Engineer: The target is acylphosphatase: MGFENEKVISVRILVTGRVQGVGFRYFIKQTAAQHSVNGWVRNRDDGRVEIAAEGTRQQVDAFIQKVRRGTFFARVKAMDIQMHQPQNYIGFEIKATM
The starting binder is an antibody Fv: VH: EVQLQQSGPVLVKPGASVKISCKASGYTSTDKYMHWVRQSNGKSLEWIGRIKTKNGKTSYKHNFKDKASLTVDKSSSTAYMELHSLTSEDSAVYYCARGELLYWGQGTTLTVSS VL: QAVVTQESALTTSPGETVTLTCRSSTGKVVKGYDLNWVQEKPDHLFTGLIAGKYMRYPGVPARFSGSLIGDKAALTITGAQTEDEAIYFCALEYNKDWVFGGGTKLTVL

The two are predicted to dock like this:
């Protein structure tokens, strides 16, 4: 149907807020699995969380909305989202801090 | 780089038909829509319709379905809009746009003058 | 049909933060609407800025960001520059149709 040929999109997200040391990367990995989003997440030395997310527009939108809501402990103040070229990630991993 | 190159300005009399072209370059052949939009005096924008470049399927805004006819030539990567039964109210700048209105052509000025 | 409302004009100064808003007559911007921001510079030069309410297109300066504020979509320019003087349209996709707002003329003095 209309979604069978839906284009894969790839985004890079920088998350600002109370987002490190609060289980947020694990929450993001679980959320990616729930929405069939591939990519990775890592902490940055500047206190932000960086996410690469790849999937259909619908999958990525749902993922972003869930991540924006955060958790009881993780409080998202801002998300800077930029489109990138698809990288064809397989699965979703937590990467080392940069 | 995605580029959309439109045909040049057109001056015609009322009742005429015109055909505007939009040649696309710099993108993959993935299934995408070409949109058509016009801008009338006073800066208002109106979406006219879209055509799926893969199979030529069209969708028109209600008030344009008898005014515009969209076609595509895949071999030349060119989309066309034919405008029928022109009146002075159709004088505007007409744009093609790709995707979710992210890439735009340079516009084609249509002047319908009695 | 949805009516899309934007401020008709805003004035800012270089270095200031300015926020443009976009509201649908059906209330808040609802799930299922795609919403894009488009910039028109002089000589009919149109460029997309934001897709999907939030997603900045590659090559668009980082000072542009999209968000939701209450029942409105917002385009924020953090640190406006003189070249940002332009007309900004929001466009909603609803049931495969696109509906444009009237555009906001931004003056940077």
């Amino acid at each position: 149907m209309g979604f069978e040929n839906e284009k894969v999109i790839s985004v890079r997200i920088l998350v600002t807020g109370r987002v490190q040391g609060v289980g947020f990367r694990y929450f993001i990995k679980q959320t990616a699995a729930q929405h069939s989003v591939n990519g990775w997440v890592r902490n940055r030395d500047d206190g932000r969380v960086e996410i690469a997310a790849e999937g259909t527009r619908q999958q990525v939108d749902a993922f972003i909305q869930k991540v924006r809501r955060g958790t009881f402990f993780a409080r998202v103040k801002a998300m800077d989202i930029q489109m990138h070229q698809p990288q064809n990630y397989i699965g979703f991993e937590i990467k080392a801090t940069m | 780089e995605v580029q959309l190159q439109q045909s040049g300005p057109v001056l015609v009399k009322p009742g005429a038909s015109v055909k505007i072209s939009c040649k696309a370059s710099g993108y993959t052949s993935t299934d995408k829509y070409m949109h058509w939009v016009r801008q009338s005096n006073g800066k208002s924008l109106e979406w006219i319709g879209r055509i799926k470049t893969k199979n030529g399927k069209t969708s028109y805004k209600h008030n344009f379905k008898d005014k515009a006819s969209l076609t595509v030539d895949k071999s030349s990567s060119t989309a066309y809009m034919e405008l029928h039964s022109l009146t002075s109210e159709d004088s505007a700048v007409y744009y093609c746009a790709r995707g979710e209105l992210l890439y735009w052509g340079q516009g084609t000025t249509l002047t319908v003058s009695s | 049909q949805a009516v899309v409302t934007q401020e008709s004009a805003l004035t800012t100064s270089p270095g200031e933060t300015v926020t443009l808003t976009c509201r649908s007559s059906t209330g808040k911007v609802v799930k299922g609407y795609d919403l894009n921001w488009v910039q028109e510079k002089p000589d009919h030069l149109f460029t997309g800025l934001i897709a999907g309410k939030y997603m900045r297109y590659p090559g668009v300066p980082a000072r542009f960001s999209g968000s939701l504020i209450g029942d409105k979509a917002a385009l924020t320019i953090t640190g406006a520059q003189t070249e940002d003087e332009a007309i900004y349209f929001c466009a909603l996709e609803y049931n495969k149709d696109w509906v444009f707002g009237g555009g906001t003329k931004l003056t940077v003095l």
How does it sit?

Analyst: All structures and binding outcomes here are computed, not measured. Numbering is sequential along each chain, and binder residues are marked heavy or light.

CDR-L2 makes most of the contacts. Light Y54 rests against target R68 and I81, and light M55 covers a hydrophobic patch of target I9, V11, I81 and M83. Light R56 forms a salt bridge with target D80 and pairs its backbone with the target strand at I81 and M83. Light Y57 and P58 lie against target M83. Elsewhere, heavy E100 and light D34 form salt bridges with R57 on a target helix.

Engineer: Evaluate light D34Y, Y54K and M55F, replacing residues that meet target R57, R68 and the hydrophobic patch: better predicted binder, worse or equivalent?

Analyst: A far worse predicted binder, with no reliable pose. Removing a salt bridge and aromatic packing may contribute, but the substitutions cannot be judged separately.

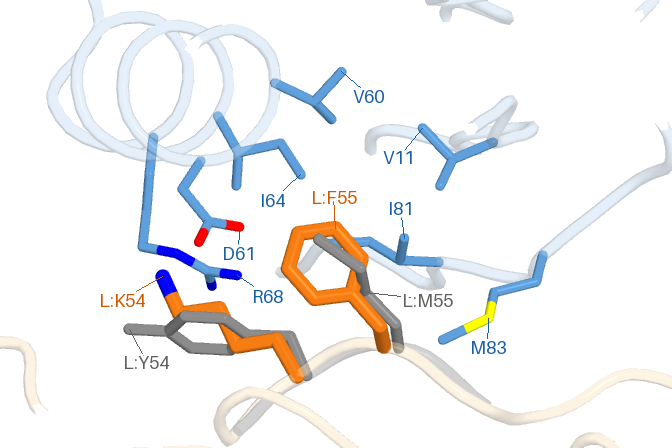
Light M55F and Y54K overlaid on the earlier pose, with old side chains gray, new ones orange, and target residues including V11, R68 and I81 blue. Throughout, dashed lines are the polar contacts of just the one model drawn; the text goes by what most predictions agree on, which may be fewer bonds.

Engineer: Light Y94, in CDR-L3, has no stable target contact. Is weaker binding predicted for light Y94G?

Analyst: Yes, far weaker binding is predicted, and the placement is uncertain. Contacts do not explain this; glycine may loosen the loop.

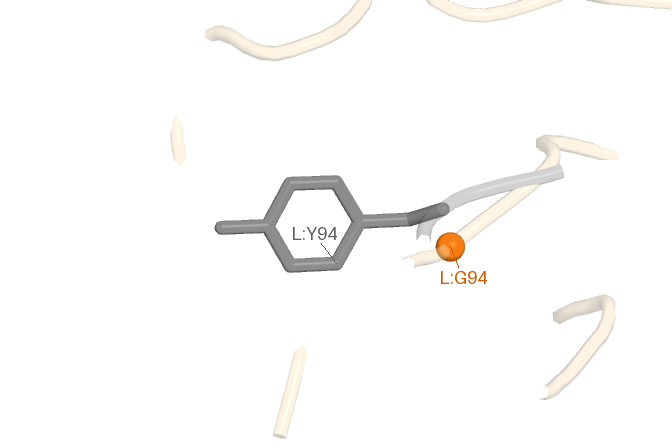
Light Y94G overlaid on the earlier pose, with no target residue close enough to draw.

Engineer: Heavy K32Y and light K53T replace residues without lasting contacts, while light Y54T replaces the ring against target R68 and I81. Is this combination expected to bind less well?

Analyst: Yes, far less well in the prediction, which settles on no pose. Losing the ring is one possible cause.

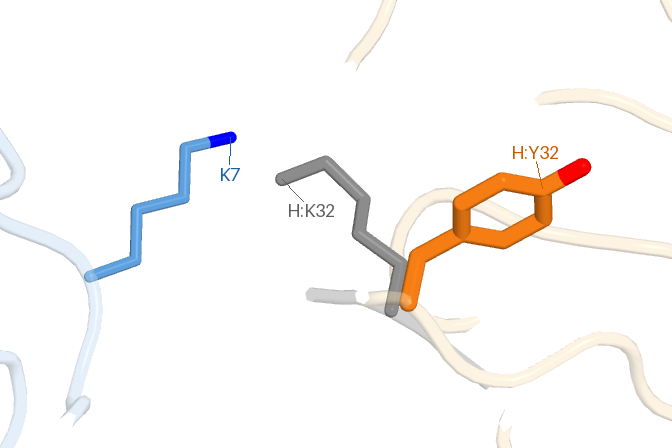
Heavy K32Y overlaid on the earlier pose near target K7.

Engineer: State how light Y54T alone, at that same contact with target R68 and I81, alters the interaction.

Analyst: The predicted interaction is diminished. Threonine only grazes those residues, and the pose shifts, bringing heavy Y33 against target F3. The shorter side chain probably cannot cover the surface tyrosine does.

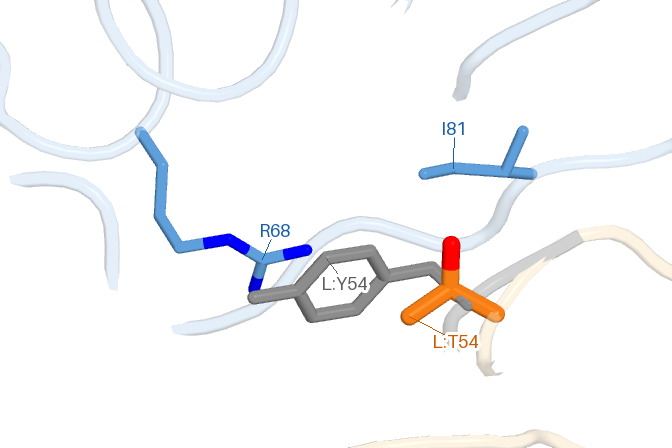
Light Y54T with target R68 and I81.

Engineer: Evaluate light G52E, M55I and R56H together. The glycine brushes target R57, the methionine covers the hydrophobic patch, and the arginine pairs with target D80 and its strand.

Analyst: A far worse predicted binder, without a dependable pose. Histidine is shorter and mostly neutral, so it may forfeit the salt bridge, though any of these substitutions could be responsible.

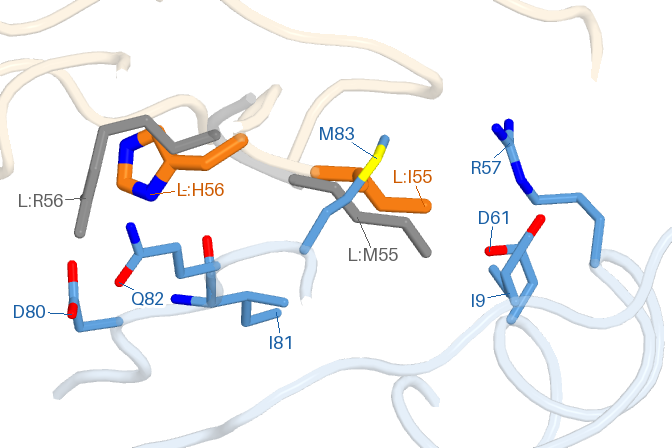
Light M55I and R56H overlaid on the earlier pose near target I9, D80, I81 and M83.

Engineer: Consider heavy K32Y, light V30A and light M55R. Of the old residues, only the methionine has steady contacts, on the hydrophobic patch. Would weaker binding be expected?

Analyst: No; better binding is expected, and this becomes the best design so far. Light R55 keeps the patch, adds target I64 and forms a salt bridge with target D61, despite lying near positively charged target R57. Heavy Y32 skims target E4, and light A30 skims target Q65. In the shifted pose, heavy R98 gains a salt bridge with target E4, light R56 hydrogen-bonds to target Q82, and light P58 meets target F3.

Arginine plausibly suits a greasy patch bordered by an acid, with its stem packing and its tip pairing charges, but its contribution is not isolated.

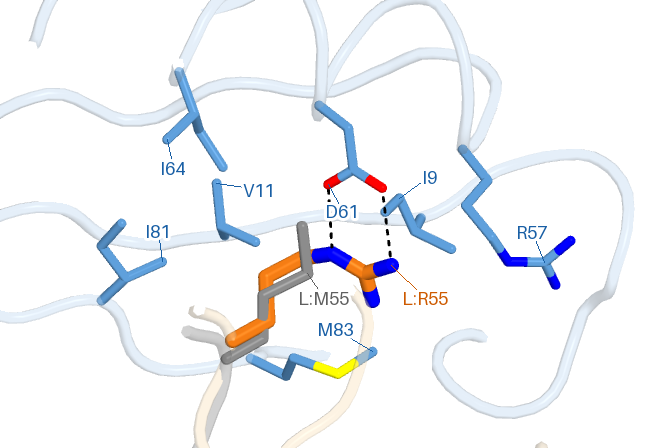
Light M55R with target I9, V11, R57, D61, I64, I81 and M83.

Engineer: Heavy L102, in CDR-H3, lightly touches target F3; light N95 and D97, in CDR-L3, have no regular contacts. Is a design with heavy L102M, light N95S and light D97Q predicted to bind less well?

Analyst: No, it is predicted to bind far better, and all three carry forward. None of the new residues steadily touches the target, so contacts leave the gain unexplained.

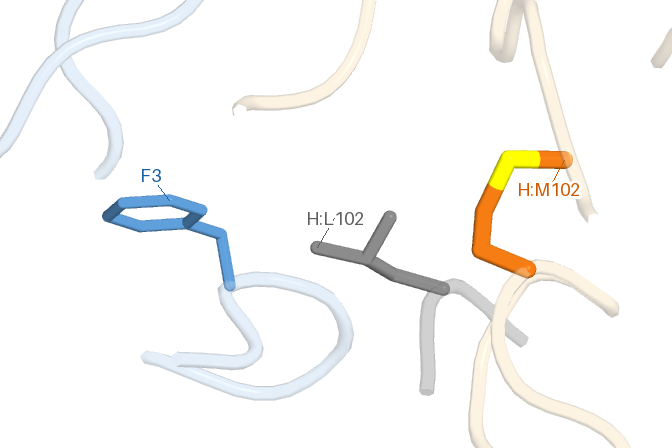
Heavy L102M with target F3.

Engineer: State how heavy S29F, at a CDR-H1 position without stable target contact, alters the interaction.

Analyst: The modelled interaction is enhanced, making this the best design so far. Phenylalanine makes no steady contact either, but the pose shifts. Heavy D31 gains a backbone hydrogen bond with target E4, plus packing and a salt bridge with target K7. The ring may act indirectly by repositioning its loop.

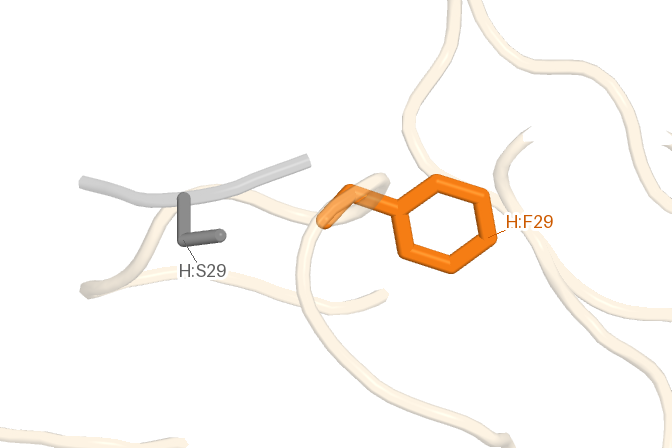
Heavy S29F, with the old binder overlaid on the new pose and no target residue close enough to draw.

Engineer: Evaluate heavy T53E, in CDR-H2, where threonine just reaches target F3.

Analyst: A worse predicted binder. Glutamate finds no steady partner, heavy K52 and K54 leave target F3, and heavy D31 loses its backbone bond to target E4. Heavy R50 picks up target F3 and light D34 engages target G2 and R57, apparently without making up the loss.

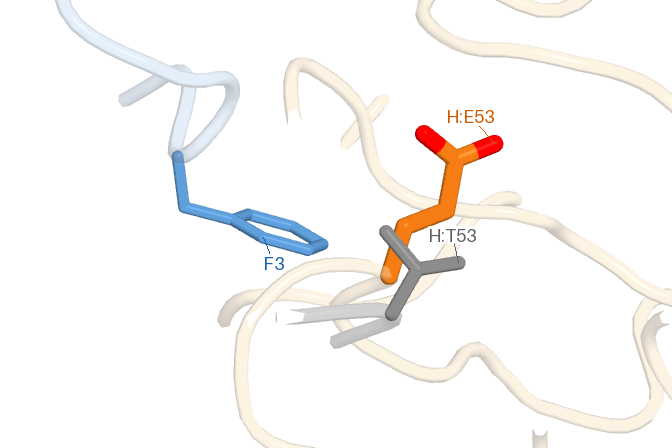
Heavy T53E with target F3.

Engineer: Light Y57 lies against target M83 and makes a backbone hydrogen bond to target Q82. Is weaker binding predicted for light Y57D?

Analyst: Yes, weaker binding is predicted. Aspartate scarcely reaches target M83, light R56 and D57 lack the backbone bonds to target Q82, and light Y54 loses target M79. A short, charged side chain probably makes a poor partner for methionine.

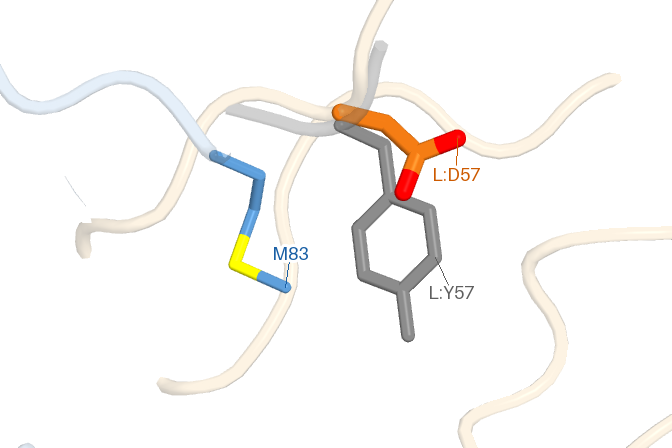
Light Y57D with target M83.

Engineer: Light A30, in CDR-L1, now hydrogen-bonds through its backbone to target Q65. Is light A30T expected to bind less well?

Analyst: No, about as well in the prediction, so alanine stays. The bond persists, presumably because it needs no particular side chain, and light R55 adds packing against target D61.

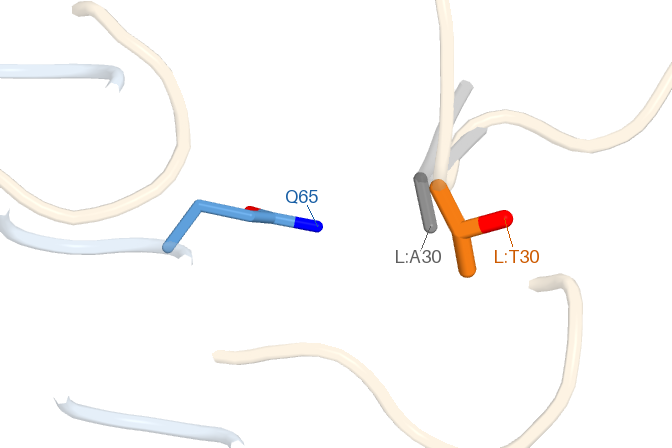
Light A30T with target Q65.

Engineer: State how light R56L alters the interaction. The arginine has its salt bridge with target D80, backbone pairing with target I81 and M83, and packing and hydrogen bonds with target Q82.

Analyst: The predicted interaction is greatly diminished. Leucine keeps the strand pairing and packing, but loses the salt bridge and the hydrogen bonds to target Q82. Light Y57 also loses its bond to target Q82, and light Y54 leaves target M79. This suggests that arginine's charged tip matters.

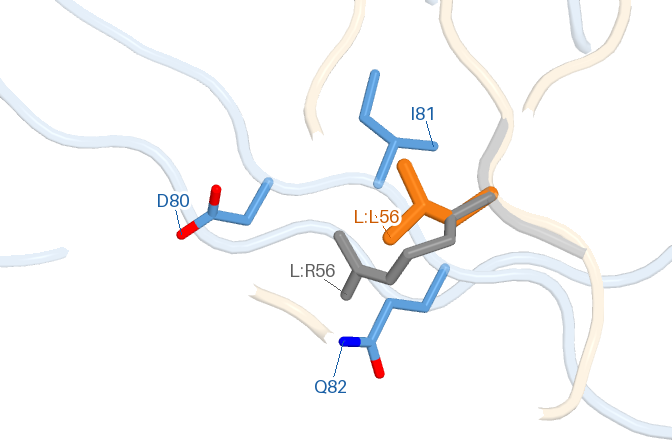
Light R56L with target D80, I81 and Q82.

Engineer: Evaluate light R56T, replacing the same arginine beside target D80 and Q82 with a small polar residue.

Analyst: A far worse predicted binder. Threonine retains the strand pairing and adds a hydrogen bond to the backbone of target I81, but the salt bridge disappears, and light Y54 and Y57 suffer the same losses as with leucine. Polarity seems no substitute for reach and positive charge.

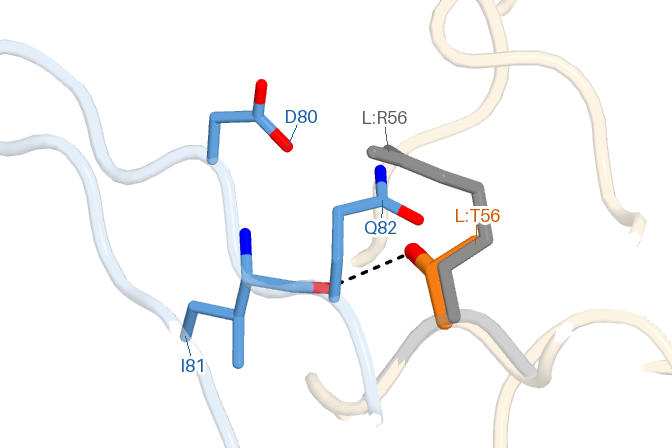
Light R56T with target D80, I81 and Q82.

Engineer: Heavy Y33 contacts target F3 and E4; light Y54 meets target I64, R68, M79 and I81; light R55 spans the hydrophobic patch and target D61. Would weaker binding be expected from heavy Y33F with light Y54T and R55Y?

Analyst: Yes, far weaker binding is expected, with no trustworthy pose. Light Y54T is already unfavorable alone, and removing the charge facing target D61 may compound it.

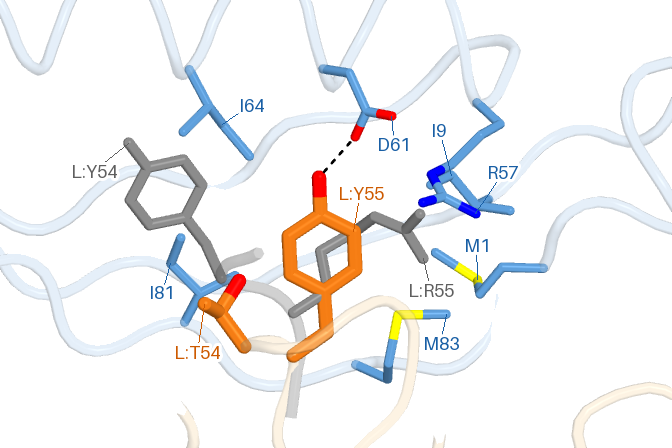
Light R55Y and Y54T with target I9, R57, D61, I64, I81 and M83.

Engineer: Heavy D31 holds target E4 and K7, heavy Y33 contacts target F3 and E4, and heavy G99 grazes target E4. Does combining heavy D31V, Y33R and G99K weaken predicted binding?

Analyst: Yes, predicted binding is far weaker, and no clear pose emerges. Losing the acid beside target K7 and the ring against target F3 could explain it, although no substitution is isolated.

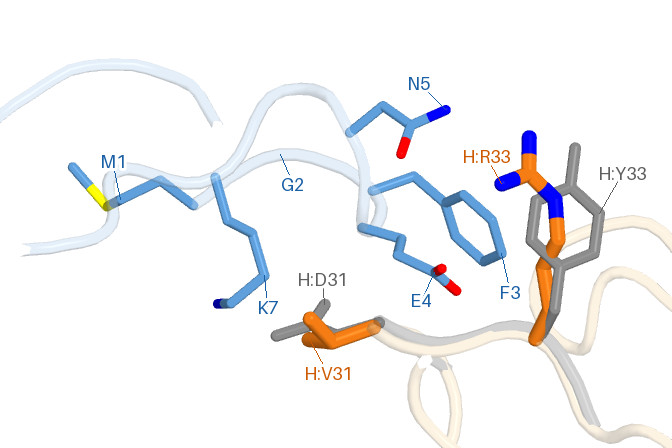
Heavy D31V and Y33R overlaid on the earlier pose near target F3, E4 and K7.

Engineer: Which design is best overall?

Analyst: The one with heavy S29F, K32Y and L102M and light V30A, M55R, N95S and D97Q. It is predicted to bind far better than the start, with a confidently modelled interface.

Its sequence is: VH: EVQLQQSGPVLVKPGASVKISCKASGYTFTDYYMHWVRQSNGKSLEWIGRIKTKNGKTSYKHNFKDKASLTVDKSSSTAYMELHSLTSEDSAVYYCARGELMYWGQGTTLTVSS VL: QAVVTQESALTTSPGETVTLTCRSSTGKVAKGYDLNWVQEKPDHLFTGLIAGKYRRYPGVPARFSGSLIGDKAALTITGAQTEDEAIYFCALEYSKQWVFGGGTKLTVL

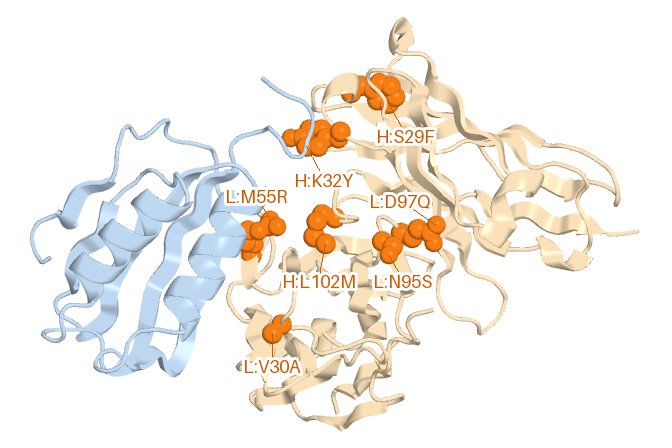
The final complex, with the target pale blue, the binder pale orange, and side chains that differ from the start as orange spheres.

Engineer: What does this target want from a binder?

Analyst: The predictions favor CDR-L2 paired along the target strand from M79 to M83. The clearest preferences are tyrosine at light 54 against target R68 and I81, arginine at light 56 reaching target D80, and tyrosine at light 57 against target M83. Arginine at light 55 appears to suit the hydrophobic patch and target D61, though that evidence comes from combined substitutions.

On the heavy chain, the favored design pairs E100 with target R57 and sets acidic heavy D31 and aromatic heavy Y32 and Y33 against target F3, E4 and K7. Heavy F29 and the grouping of heavy M102 with light S95 and Q97 are favored without steady target contact.

The predictions argue against shrinking light Y54, removing the charge of light R56, or placing an acid at light 57 or heavy 53. They also disfavor glycine at light 94, even though that position lies outside the contact surface.